# Design review: a minibinder for Nisaea ribosome hibernation promoting factor

The target was ribosome hibernation promoting factor from Nisaea.

Target sequence: MQLAINGKQVQISDALKDHVERLVTDITEKYFGDPLEGNVTVSKEGQDFRTDIAVHVGRDMFVRGQGSDSDAYKSADKAGEHIDKRLRRFKRRVRDHHRADGGAKVAAQQYVLAADHAEAQPSPEEEWQPVVVAEMTTSIEDLSVEEAVMRLELGDLPVVMFRNRSHGELNVIYRRSDGNIGWIDPKGLAHG

Starting binder sequence: SRFEDLVRRYLREDGATDVDIIVEDDDLLLLYLPRYKRGGRPVTVFFVYDRQAGLIIITRVDQ

The predicted pose of the binder on its target:
Amino acid sequence: MQLAINGKQVQISDALKDHVERLVTDITEKYFGDPLEGNVTVSKEGQDFRTDIAVHVGRDMFVRGQGSDSDAYKSADKAGEHIDKRLRRFKRRVRDHHRADGGAKVAAQQYVLAADHAEAQPSPEEEWQPVVVAEMTTSIEDLSVEEAVMRLELGDLPVVMFRNRSHGELNVIYRRSDGNIGWIDPKGLAHG
Amino acid sequence: SRFEDLVRRYLREDGATDVDIIVEDDDLLLLYLPRYKRGGRPVTVFFVYDRQAGLIIITRVDQ
């Protein structure tokens, strides 16, 4: 992986560079097979250091994380922990979405956002800007409902979007909180 | 909530009507915009708010 580690108004020691490089390498190897490049920026904001990590993996996938702390090493650790925690919960979906061995496909643009503070009361003074964890171009496969359910169950995914082979419209399969499978066929909804 | 304001922002910027709430349970909120009507190509947008994973997933699909 080509990894650039830069300071913005902060000098970065060789020890810190080594720490960050190991951190990013460990995260990317855990979840991705072949990361292309990464960029890490360590900056100072007030009394705190801020570490921003951006990794380009696969063809069109970018993963980002950030952390702040009064200690530069801890700011980097927090950025890595945020990426790791979010990707752990999303890992099966990240790995499976970029397989190129499906049949006919519909292109889609996908954004994965951190839901931190999503339930908080909005502020009239500030518009909430959620952290983008990943953005990617993905493919929606032609599947039967049964195949989509199989993908959901075998992949341990919360949601599967697919184009239903029987009528060509986009459908969604999801796991309900009660453990049962829900099926959404928007063709029926469009006539409501 | 801030999530609701995010969704409203998408609606305003795209000039779309209301969003369809398709799933609402304790751990998952799924919203569906079946057609993007502003000036051209239809677009389907899904919002998935997965509370257990702590993620919001937005998927934009050309039809």

All structures and changes in binding described here were computed, and none was measured.

## L to F at position 33

Changing L to F at position 33, in the binder's second strand, was predicted to be beneficial. Neither side chain had a steady contact with the target in this comparison, so the contacts did not explain the gain. The variant became the current lead.

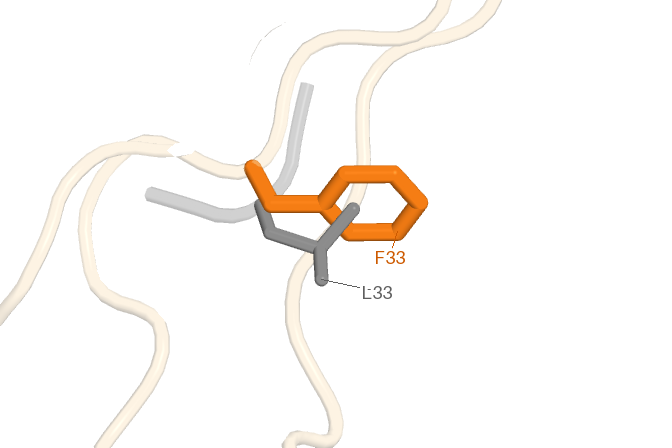
L to F at position 33, with the old side chain gray and the new one orange; target residues, blue in close-ups, were too distant to draw here. Here and below, any dashes link polar atoms that lie close in one sampled model; the description keeps to bonds found in a majority of the models.

## F to L at position 46

The mutation of F to L at position 46, in the third strand, was predicted to be neutral. The ring had rested against target V159, M161 and V172, and leucine kept the last two. A smaller hydrophobic group appeared adequate for this nonpolar patch, but the current lead retained F46.

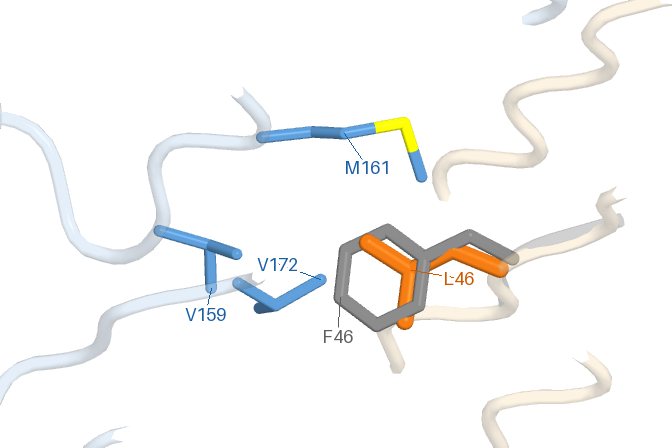
F to L at position 46, with target V159, M161 and V172.

## Y to F at position 32

Predicted affinity held steady with Y to F at position 32, in the second strand. Both rings lay against target M161, L170, I184 and P186. Removing the hydroxyl cost a hydrogen bond to the L170 backbone, while the variant gained a contact with target V172 and a salt bridge from binder R35 to target E169. These changes may have offset one another, and Y32 stayed.

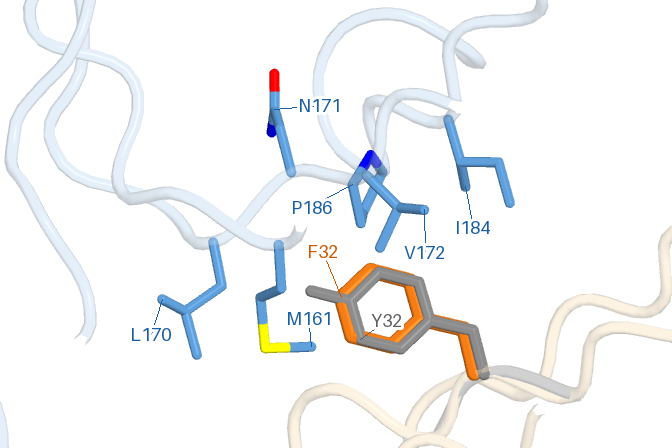
Y to F at position 32, with target M161, L170, V172, I184 and P186.

## T to R at position 44

The calculation strongly disfavored T to R at position 44, in the third strand. Threonine had sat against target L170, whereas the arginine variant could not be placed on the target with confidence. A long, charged side chain may fit poorly beside that leucine, though there was no reliable structure to check this against. The mutation was discarded.

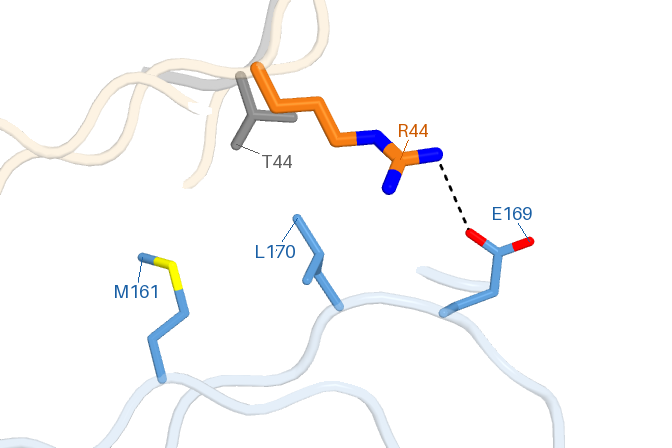
T to R at position 44, with target M161, E169 and L170.

## R to K at position 2

With R to K at position 2, in the first helix, the binder was less likely to bind, by the model. Arginine had contacted target A118, A120 and W128 and formed backbone hydrogen bonds with both alanines. Lysine only grazed W128. Positive charge alone therefore seemed insufficient, perhaps because arginine's broad, flat end helped seat the helix against the target loop. R2 was kept.

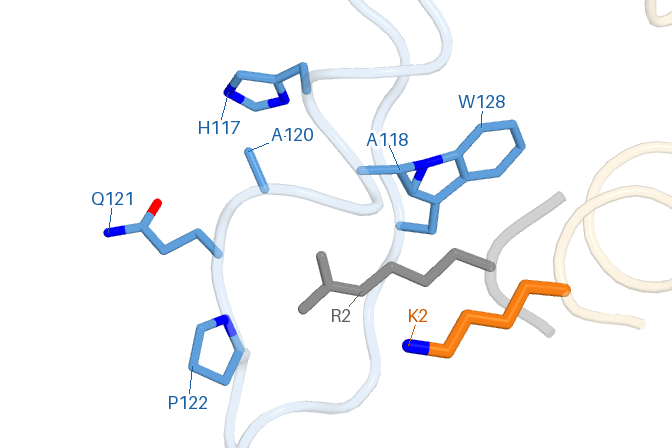
R to K at position 2, with target H117, A118, A120 and W128.

## F to Y at position 3

Replacing F with Y at position 3, in the same helix, was expected to reduce affinity. Phenylalanine had touched target A118 and shared a backbone hydrogen bond with it, while tyrosine lay against target W128. Binder S1 lost target E119, and binder R2 lost A118. The added hydroxyl apparently shifted the helix, and new contacts from binder Y10 to target L113, P130 and V132 did not compensate. F3 remained.

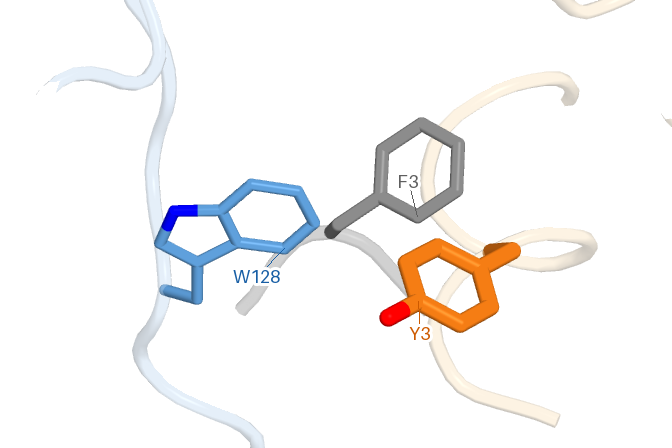
F to Y at position 3, with target W128 and the old binder superimposed on the new pose.

## D to P at position 27

Predicted affinity rose with D to P at position 27, in the loop between the first two strands. Aspartate had only brushed target S177, whereas proline settled against it. Binder I22 took over from I21 against target I184 and P186, binder V23 lost target Y174, and binder E13 came near the like-charged target E127. Proline may have helped by restricting the loop to a suitable shape. This variant, carrying F33 and P27, became the current lead.

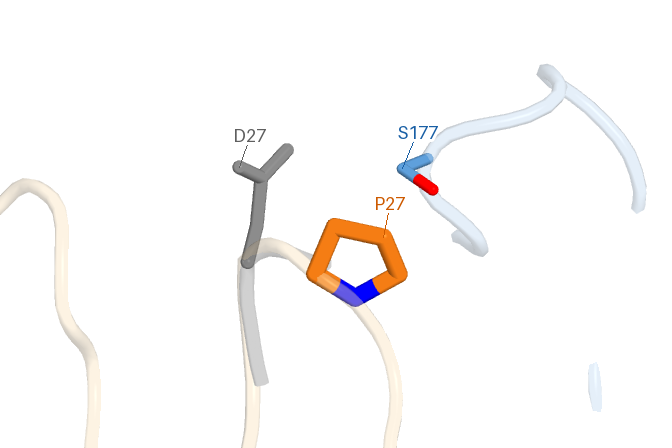
D to P at position 27, with target S177.

## I to N at position 56

The mutation of I to N at position 56, in the fourth strand, was predicted to be deleterious. Asparagine preserved the backbone hydrogen bond to target L113 and the contacts with L113 and A115, but lost target W128. Binder R2 also lost its backbone bonds to target A118 and A120, and binder S1 parted from target E119. A polar amide probably suited this hydrophobic spot poorly, loosening the helix as well. I56 was retained.

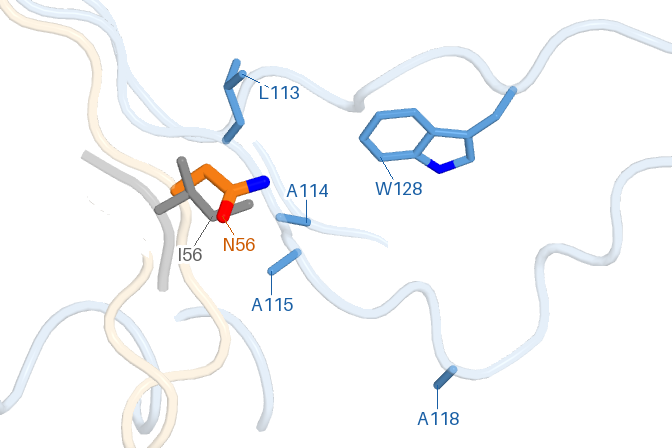
I to N at position 56, with target L113, A115, A118 and W128.

## E to M at position 24

The calculation was indifferent to E to M at position 24, in the first strand. Glutamate had touched target Y174 and I184 and hydrogen-bonded to Y174, while methionine kept only I184. The hydrogen bond thus seemed dispensable, or was balanced by a more hydrophobic contact. The current lead was unchanged.

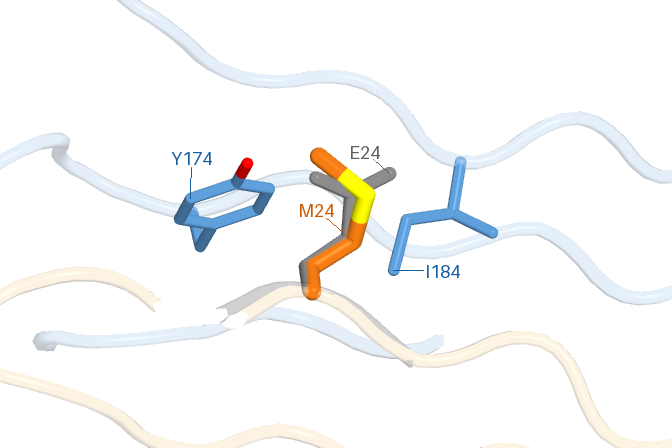
E to M at position 24, with target Y174 and I184.

## F to Y at position 46

Predicted affinity fell with F to Y at position 46. Tyrosine kept target M161 and V172 and lost V159. Leucine had lost the same contact without penalty, so the likelier cause was the cost of placing a hydroxyl in a nonpolar patch. The variant was dropped.

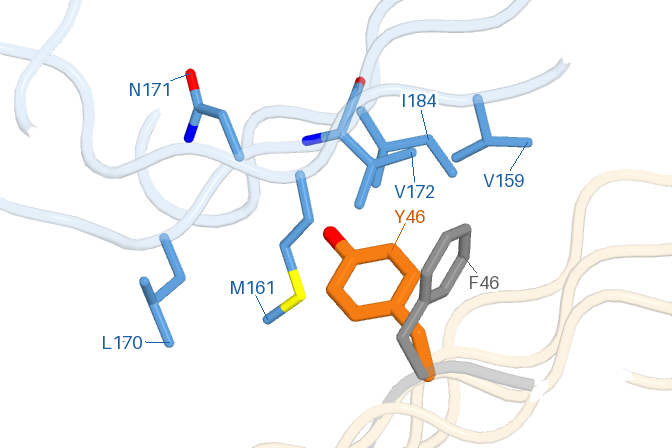
F to Y at position 46, with target V159, M161, L170, V172 and I184.

## I to V at position 58

Changing I to V at position 58, in the fourth strand, was expected to leave affinity about the same. Valine maintained the backbone hydrogen bond and packing with target Y111 but no longer reached target L113. Isoleucine's extra carbon appeared to contribute little, though the current lead kept I58.

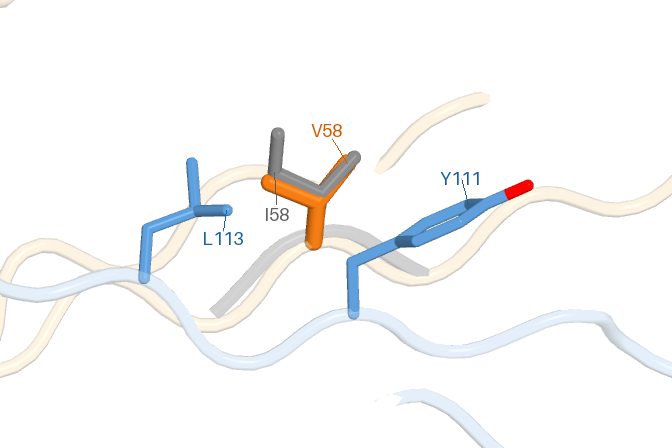
I to V at position 58, with target Y111 and L113.

## F to L at position 46, repeated

Tried again on the current lead, F to L at position 46 was favored by the calculation. As before, leucine held target M161 and V172 and gave up V159, so these contacts did not explain the different outcome. P27, the only sequence difference between the two attempts, may have altered the fit, or the predictions may simply have varied. The variant became the current lead, with F33, P27 and L46.

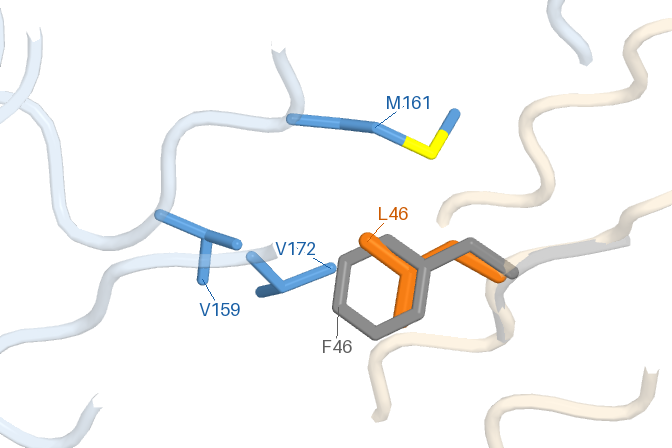
F to L at position 46, with target V159, M161 and V172.

## L to W at position 6

With L to W at position 6, in the first helix, the binder was about as likely to bind, by the model. Tryptophan kept target W128 and P130 and added L113, while binder I56 exchanged W128 for P130. Binder R51 gained packing with target E119, and the backbone of binder A53 bonded to target R89. The larger ring seemed to be accommodated without net benefit, and L6 stayed.

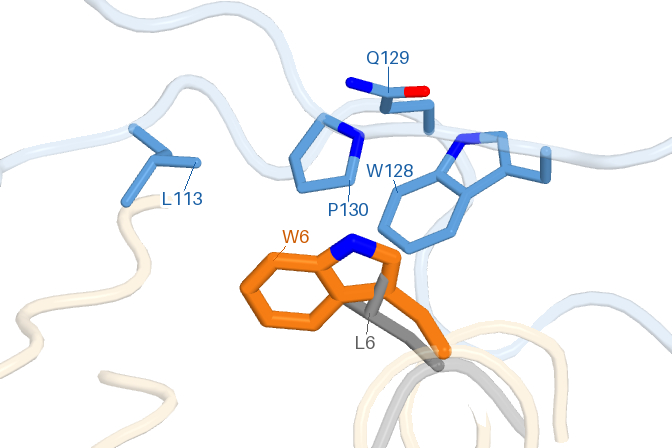
L to W at position 6, with target L113, W128, Q129 and P130.

## G to K at position 54

The mutation of G to K at position 54, at the start of the fourth strand, was predicted to be neutral. The backbone hydrogen bond to target A115 survived, suggesting that it did not require glycine. A new salt bridge from binder D50 to target R93 and a contact from binder L55 to target F90 brought no clear advantage. The mutation was not carried forward.

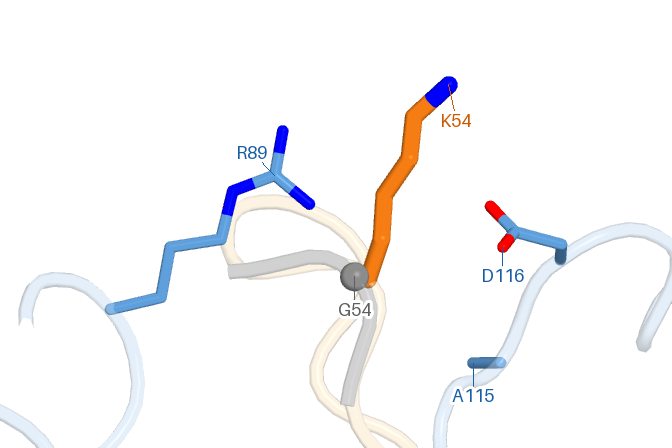
G to K at position 54, with target R89, A115 and D116.

## P to S at position 27

Predicted affinity fell sharply with P to S at position 27. Proline had rested on target S177, but serine made no lasting contact, and binder D25 engaged S177 instead. Binder I22 lost target P186 and binder E24 lost target I184, although binder L30 gained target Y174. Both serine and aspartate fared worse than proline, consistent with a benefit from a rigid loop. P27 was kept.

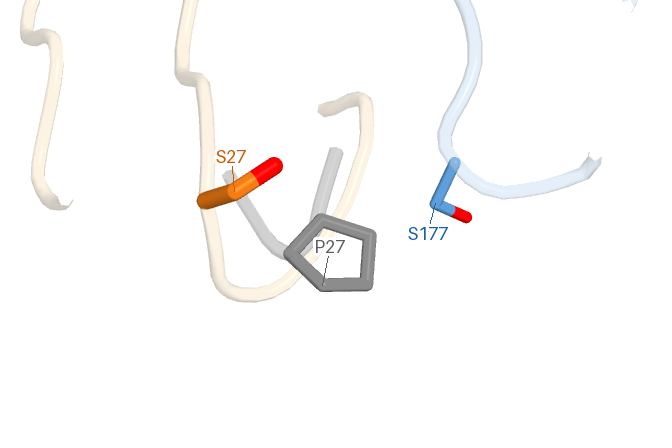
P to S at position 27, with target S177.

## The final design

The best design combined D to P at position 27, L to F at position 33 and F to L at position 46. By the model, it was far more likely to bind than the starting binder, and its interface was predicted with confidence.

Final binder sequence: SRFEDLVRRYLREDGATDVDIIVEDDPLLLLYFPRYKRGGRPVTVLFVYDRQAGLIIITRVDQ

In this complex, binder F33 lay against target L170, V172, I184 and P186, much of the surface that binder Y32 had covered earlier. F33 had lacked these contacts when introduced, so the exact placement of the second strand deserved caution.

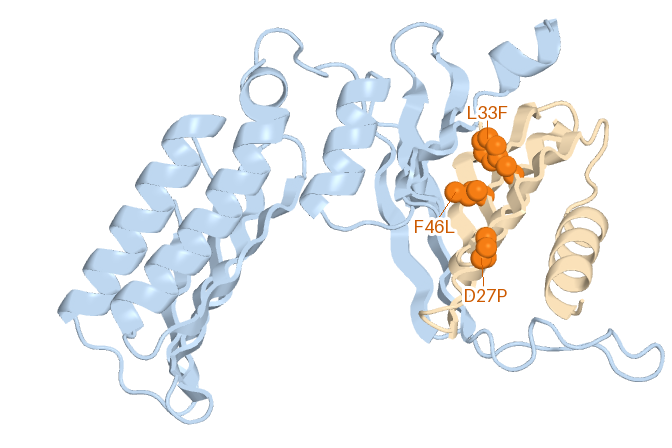
The final complex, with the target pale blue, the binder pale orange and the mutated side chains P27, F33 and L46 as orange spheres.

## What the target wanted from a binder

The predictions favored a binder strand paired with the target's backbone, with binder positions 54, 56, 58 and 60 bonded to target A115, L113, Y111 and Q109. Position 54 tolerated lysine and 58 tolerated valine, but 56 did better with hydrophobic isoleucine reaching target W128. In the helix, binder R2 and F3 were preferred against the target loop around A118, even over close chemical relatives.

Across the target's hydrophobic surface of M161, L170, V172 and I184, the calculations favored phenylalanine at binder position 33, compact threonine at 44 and nonpolar leucine at 46. Proline was preferred at binder position 27, beside target S177.

The predictions argued most strongly against arginine at 44 and serine at 27, and also against lysine at 2, tyrosine at 3 or 46, and asparagine at 56. Added contacts alone, as with tryptophan at 6, did not ensure higher predicted affinity.